Designing a minibinder against a Nostoc CAP domain-containing protein

How does a small helical protein hold on to a surface that mixes polar and nonpolar chemistry? This site on a CAP domain-containing protein from Nostoc sets histidines, asparagines and exposed backbone among proline, alanine, leucine and phenylalanine. A binder has to fit that surface while compensating any polar groups it takes away from water.

Target sequence: MIKRTIYGVALGTIVLSSGAIATPVTNSTFTPVSSSISSDAFKIAASSINTTALEQSVFNQINSYRTSQRLPALTRNSAIDNQARIHSQNMASGKVPFGHTGFSQRIQAIGISYTSAGENVAYNQGSTDPATTAVQGWLKSPGHLANIRGNFNKTGIGVASNSAGKVYFTQIFLR

Starting binder sequence: MTEEKLREIAEEIYEEVGIEFTEEGFEEFFSEEGKDQILSYMYSNRPGKYTEKDIEEIEALYDKYLKKKSQ

Modelled complex:
Amino acid sequence: MIKRTIYGVALGTIVLSSGAIATPVTNSTFTPVSSSISSDAFKIAASSINTTALEQSVFNQINSYRTSQRLPALTRNSAIDNQARIHSQNMASGKVPFGHTGFSQRIQAIGISYTSAGENVAYNQGSTDPATTAVQGWLKSPGHLANIRGNFNKTGIGVASNSAGKVYFTQIFLR
Amino acid sequence: MTEEKLREIAEEIYEEVGIEFTEEGFEEFFSEEGKDQILSYMYSNRPGKYTEKDIEEIEALYDKYLKKKSQ
């Protein structure tokens, strides 16, 4: 995919895609055609992505949804988080395509006994609230919503971003 | 492999989330976003309900439809 020109995209153009779009951003910083003020604002914005905070936000919103539906809350598990982070990192770096490649191996690697497992993935770019954008996308998507409503009791969330400013989300569910 | 199998999966999803299945709703599955949600659902119902062959058949169906649209 064409690199969404970073701050040009931030000026109100957001490309949301469920597909794996290869975004070639060849450097972490590039000279804007305009003023140096734009460059400083871009660097500050890029350095403020807090993936740990995004992971917590996804967890809170998913459990808020589940309890609003009278479904049991999920327990967050760090071993599940770790595998979700690895997958998000692999998608963000381009090591694997966007999607569920390696799902069975990922679930096995968690090392927890389970009777069922599920996975939702998402990415977005240029969002002022990437976690809410991801969760709202899942909740409006019947297939992803079915997983969120599933008969699971454990979950983990992994978030990773790349130099293009794409933020990738993986949520894994276990029972 | 067929649109019929995709329809069966979509009907199951709609029933599971409590939404009435309609032809308009089914047509929304023929997109990149539709592919993503179908595969996410199918992977999440393995190994009991969907096999690797089922996944491959659905992926091939989507490659056909989405490649056609991109032309």

The binder has 71 residues, so any higher residue number belongs to the target. At the start, its first helix lays Ile13, Tyr14, Glu16 and Val17 against the target helix around Pro142 and Ala146, while its third helix contributes Asp36, Gln37, Ser40, Tyr41, Tyr43 and Ser44. All structures and outcomes here are computed predictions, not measurements. Each candidate is made from the running best, initially the starting binder, and compared with it.

Would the Val17Asp/Ser44Gln variant bind the target less well than the running best?

Prediction: Yes, far less well, and it cannot be placed reliably on the target. Binder Val17 normally rests against target Leu145 and Ala146, while Ser44 hydrogen-bonds to Asn147 and the Glu119 backbone. A charge beside nonpolar groups could be costly, as could a long amide in a serine's space, but the two effects are not separated.

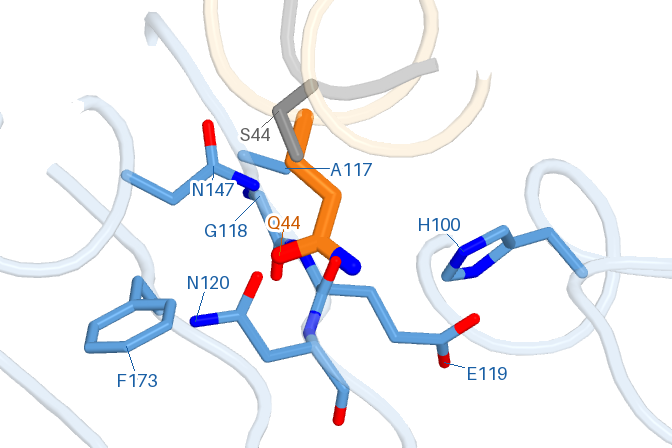
Ser44Gln is overlaid on the earlier pose near target Glu119 and Asn147, with the old side chain gray, the new one orange and target residues blue. Throughout, dashed lines are the polar contacts of just the one model drawn; the text follows the consensus of the predictions, so the two can differ.

Should I prioritize Ser44Ala when choosing which binders to make?

Prediction: No, deprioritize it; predicted binding falls sharply, and no dependable bound arrangement emerges. Alanine removes only the hydroxyl that bonds to target Asn147 and the Glu119 backbone. Since it adds no bulk, those hydrogen bonds appear to be an important anchor.

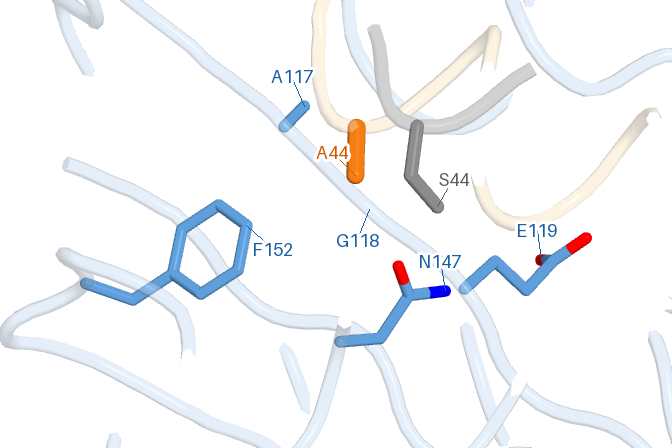
Ser44Ala is shown beside target Gly118, Glu119 and Asn147.

Might the Glu16Gln variant be expected to bind the target more poorly?

Prediction: Yes, poorer binding is expected. Binder Glu16 lies against target Ala146, whereas glutamine only grazes Ala146 and Arg149. Elsewhere, binder Asp36 loses contact with Phe98. The two side chains are similar in size, so the negative charge may matter, perhaps through attraction to Arg149.

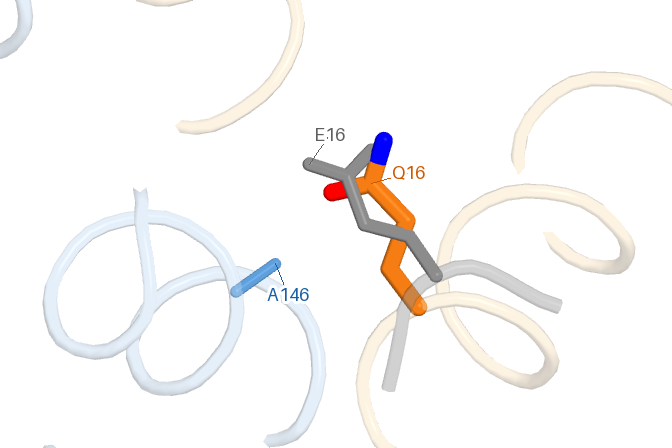
Glu16Gln is shown next to target Ala146.

Does Ser40Tyr strengthen the binding of the binder to the target?

Prediction: No, modelled binding gets much weaker, and the binder's placement becomes uncertain. Its Ser40 nestles against target His100 and hydrogen-bonds to Asn120, Asn147 and the Glu119 backbone. Tyrosine keeps a hydroxyl but carries it at the end of a large ring, which probably cannot fit this polar recess.

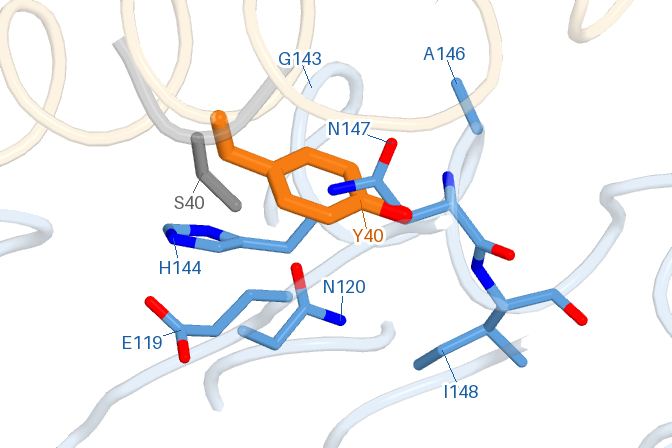
Ser40Tyr is overlaid on the earlier pose among target Glu119, Asn120, His144 and Asn147.

Would Ile38Val/Lys64Ser bind less well than the running best?

Prediction: No, it is expected to bind about as well. Neither binder position, in the third and fourth helices respectively, touches the target consistently before or after. Binder Gln37 loses its hydrogen bond to Ser141 at no evident net cost. The starting binder remains the running best.

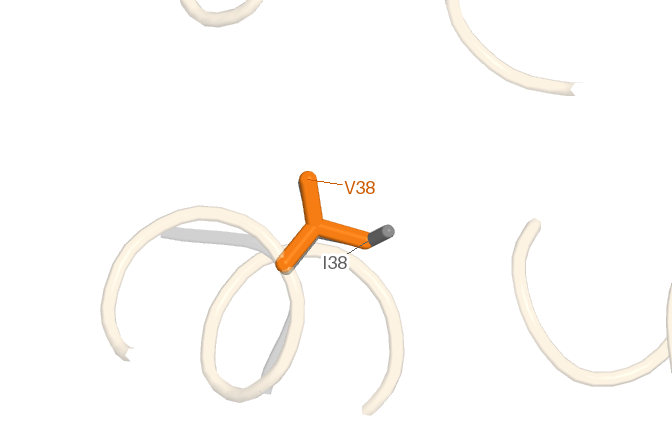
Ile38Val is shown with no target residue close enough to draw.

Should I prioritize Gln37Asp?

Prediction: Yes; predicted binding rises, and this candidate becomes the running best. Binder Gln37 hydrogen-bonds to target Ser141 and the Gly143 backbone. Aspartate keeps both bonds, adds others to the side chain and backbone of His144, and now also presses against Ser141 and Pro142. Backbone NH groups are exposed at the start of a helix, which probably makes this a good seat for a short carboxylate. The gain comes despite binder Ser40 losing its bond to the Glu119 backbone.

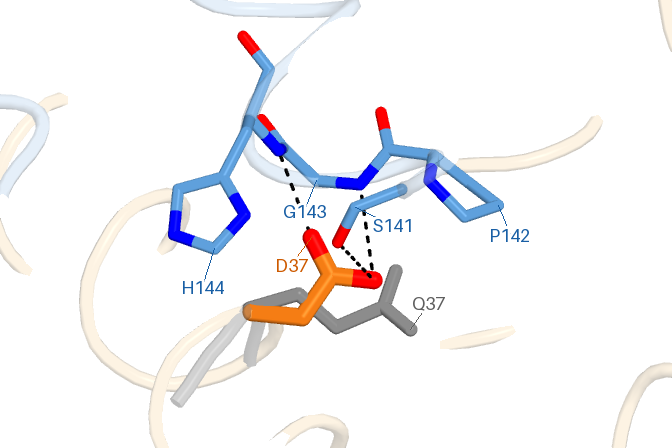
Gln37Asp is shown with target Ser141, Pro142, Gly143 and His144.

Might Val17Ile/Ser40Arg be expected to bind more poorly?

Prediction: Yes, much poorer binding is expected, with no trustworthy placement. In the running best, Ser40 hydrogen-bonds to target His100 and His144, and through its backbone to Asn147. Arginine may overfill this space, as suspected for tyrosine. Isoleucine also adds bulk where binder Val17 meets Leu145 and Ala146, so either substitution could contribute.

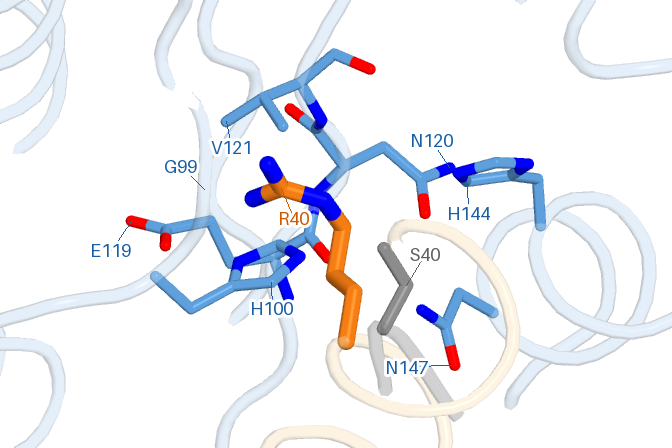
Ser40Arg is overlaid on the earlier pose near target His100, His144 and Asn147.

Does Asp37Glu/Ser44Gly strengthen binding?

Prediction: No, computed binding gets far weaker. The longer glutamate retains the bonds to target Ser141 and Gly143 but loses those to His144. Glycine gives up the serine's bond to Asn147 and only brushes that residue, Ala117 and Gly118. The binder shifts, bringing its Ile19 against Pro142. Loosening two polar anchors together plausibly explains the loss.

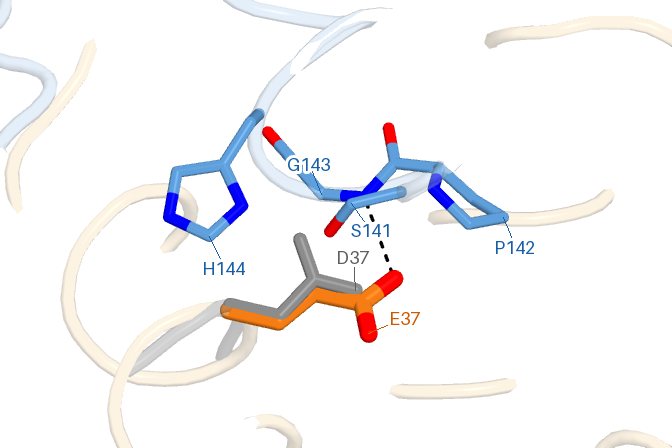
Asp37Glu is shown beside target Ser141, Gly143 and His144.

Would the Asp36Asn/Asn45Arg variant bind less well than the running best?

Prediction: No, it is predicted to bind better, and both substitutions are carried forward. Binder Asn36 keeps the aspartate's contacts with target Phe98 and His144 and trades a hydrogen bond to His100 for one to the Val121 backbone. An amide can donate as well as accept, which may suit this spot. Binder Arg45 reaches far enough to bond to Asn147, whereas Asn45 has no lasting contact. Either or both could supply the gain.

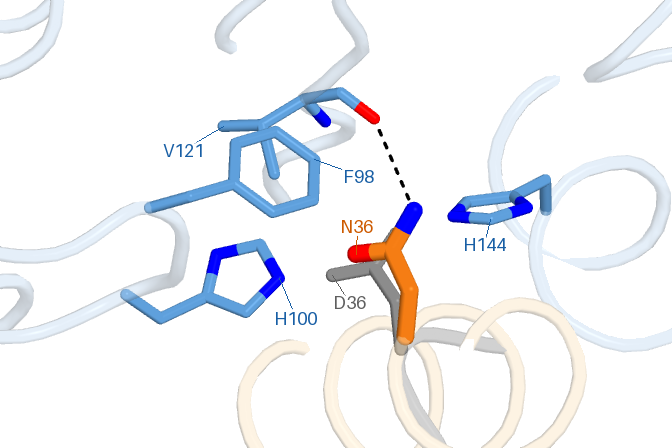
Asp36Asn is shown among target Phe98, His100, Val121 and His144.

Should Asn36Asp/Asp37Tyr be high on my list of binders to make?

Prediction: No; predicted binding falls steeply, and the complex has no reliable arrangement. The candidate removes both the amide that bonds to target Val121 and the carboxylate that engages Ser141, Gly143 and His144. Earlier binders dock with Asp36, so the bulky tyrosine is the likelier cause, although it is not tested alone.

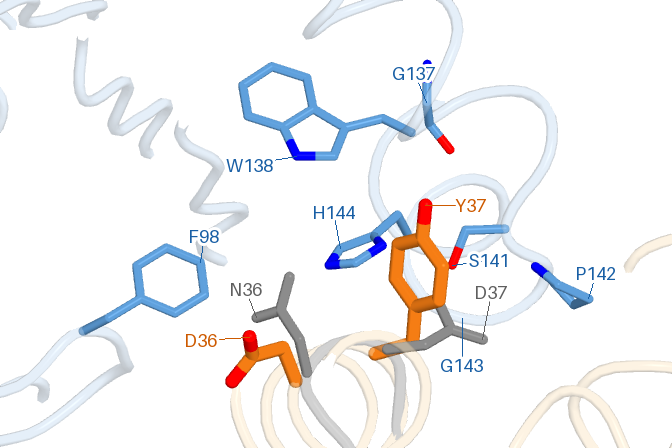
Asn36Asp/Asp37Tyr is overlaid on the earlier pose near target Phe98, Ser141 and His144.

Might the Ile13Leu/Arg45Leu variant bind more poorly?

Prediction: Yes, far poorer binding is expected. Binder Leu13 still covers target Pro142 and Gly143, but Leu45 cannot replace the arginine's hydrogen bond to Asn147. The binder moves: its Ile19 meets Pro142, Glu16 leaves Ala146, and Asp37 loses a bond to His144. The missing arginine, the altered branching at position 13, or both may unsettle the fit.

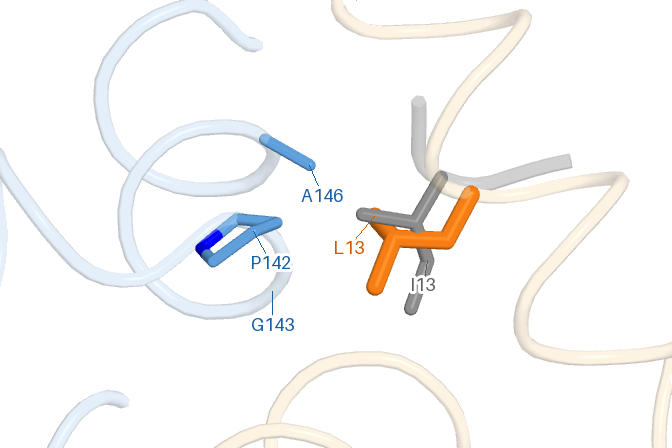
Ile13Leu is shown against target Pro142, Gly143 and Ala146.

Does Tyr43Ser strengthen the binder's hold on the target?

Prediction: No, the modelled hold gets much weaker. Serine still touches target His100 and Phe103, but the binder repositions and its Ser44 loses contact with Gly118. So small a side chain probably cannot replace the broad face that tyrosine offers two aromatic neighbors.

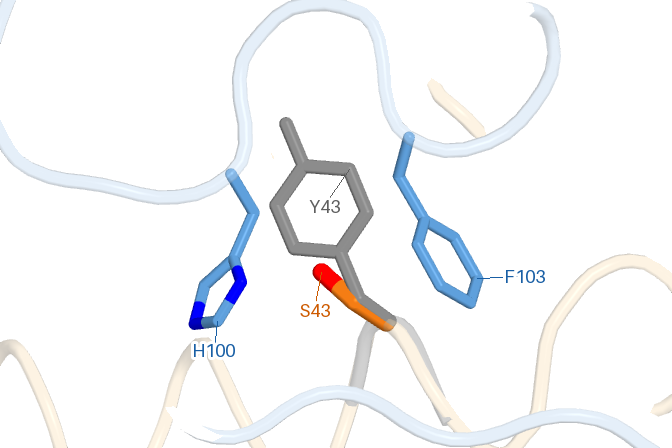
Tyr43Ser is shown near target His100 and Phe103, with the old binder overlaid on the new pose.

Would Glu16Arg/Leu39Ile bind less well than the running best?

Prediction: Yes, it is predicted to bind less well. Binder Arg16 only skims target Ala146 and Arg149, while position 39 stays at the fringe of His100. The binder shifts, its Phe29 meeting Pro142 and Ser44 pressing on Asn147, but Asn36 loses its Phe98 contact and its bonds to Val121 and His144. Repulsion from Arg149 would agree with the Glu16Gln result, though Leu39Ile may contribute.

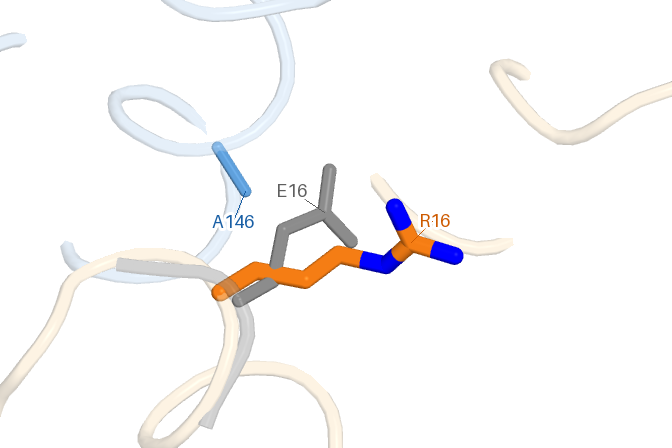
Glu16Arg is shown by target Ala146, with the old binder overlaid on the new pose.

Should I give Tyr14Trp/Ser44Asn priority?

Prediction: No; computed binding drops greatly, leaving no convincing bound position. Both side chains grow, one where binder Tyr14 meets target Pro142, the other where Ser44 sits against Gly118 and bonds to Asn147 and the Glu119 backbone. Crowding at either place is plausible.

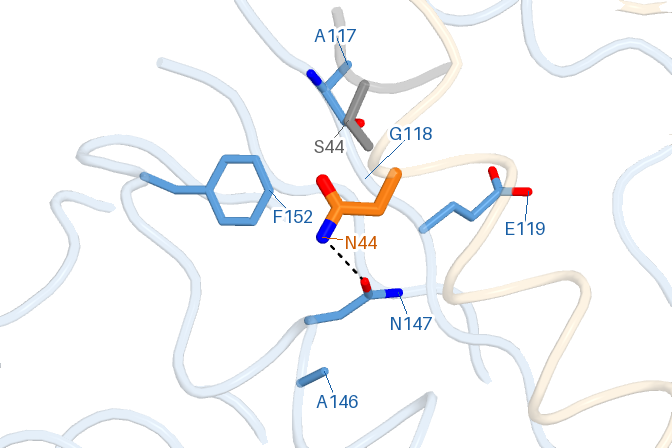
Ser44Asn is shown with target Gly118, Glu119, Ala146 and Asn147.

Might Ile19Leu/Arg46Leu be expected to bind the target more poorly?

Prediction: No; it is expected to bind better, and it becomes the running best. Both positions lie in binder loops. Position 19 has no consistent target contact with either side chain, and Leu46 gives up the arginine's faint touch on target Ser104. The contacts do not explain this gain.

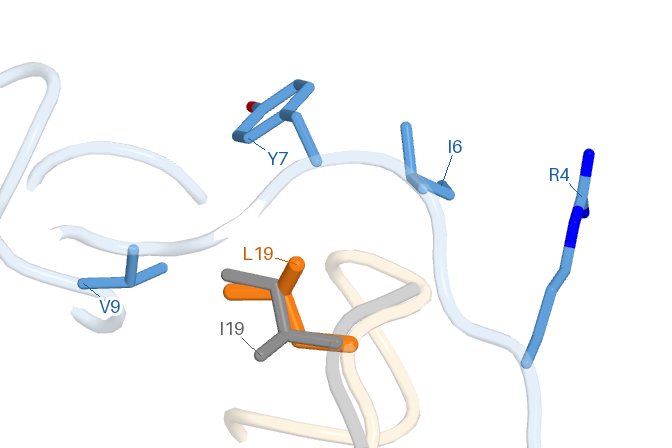
Ile19Leu is shown with target Arg4, Ile6, Tyr7 and Val9, the old binder overlaid on the new pose.

Does Glu20Trp/Asp37Thr strengthen binding to the target?

Prediction: No, predicted binding gets far weaker, and the binder cannot be placed with confidence. Its Glu20 sits in a loop without a regular target partner, whereas Asp37 bonds to Ser141, Gly143 and His144. Neutral, branched threonine probably cannot reproduce that network, though an effect of the tryptophan is not excluded.

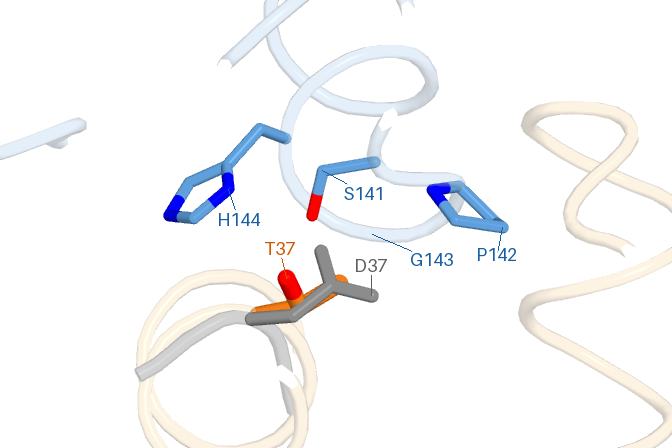
Asp37Thr is overlaid on the earlier pose beside target Ser141, Gly143 and His144.

Would Ser44Asn on its own bind less well than the running best?

Prediction: Yes, its modelled binding is far poorer. Asparagine still contacts target Gly118 and hydrogen-bonds to Asn147, but the bond to the Glu119 backbone disappears and the binder shifts. Together with Ser44Ala, this suggests that the position needs both a hydroxyl and a short reach. The candidates carrying glycine or glutamine here fit that reading.

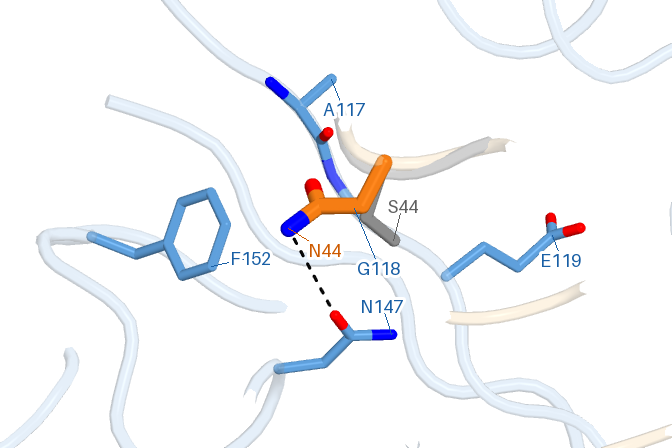
Ser44Asn is shown near target Ala117, Gly118, Glu119 and Asn147.

The best design overall carries Ile19Leu/Asp36Asn/Gln37Asp/Asn45Arg/Arg46Leu. It is predicted to bind far better than the starting binder, with a confidently modelled interface.

Final binder sequence: MTEEKLREIAEEIYEEVGLEFTEEGFEEFFSEEGKNDILSYMYSRLPGKYTEKDIEEIEALYDKYLKKKSQ

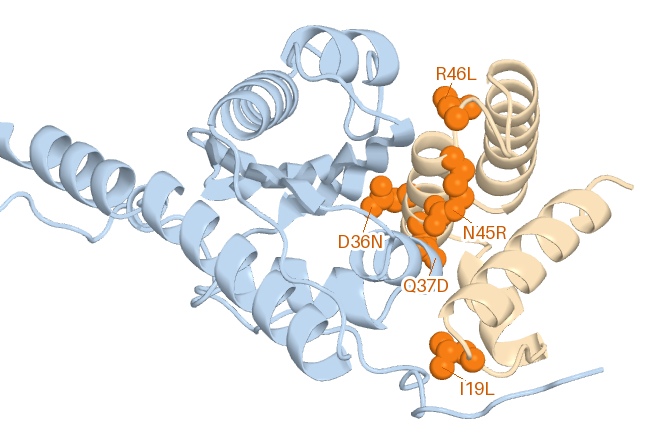
The whole final complex is shown with the target pale blue, the binder pale orange and the side chains that differ from the start as orange spheres.

What does this target want from a binder? The predictions favor compact polar side chains on the binder's third helix: aspartate at 37 for target Ser141, Gly143 and His144, serine at 40 by His100 and His144, and serine at 44 for Asn147 and the Glu119 backbone. Binder Asn36 and Arg45 are favored as a pair, adding bonds to target Val121 and Asn147. The loop leucines at 19 and 46 are also favored together, for reasons that remain unclear.

Around this polar center, the favored design keeps an aromatic ring at binder position 43 against target His100 and Phe103. Binder Ile13, Tyr14, Val17 and Tyr41 cover target Pro142, Gly143, Leu145 and Ala146, with glutamate preferred at 16. The predictions argue against bulk at 40, losing the negative charge at 16, shrinking Tyr43, or replacing Asp37 or Ser44, even with close chemical relatives.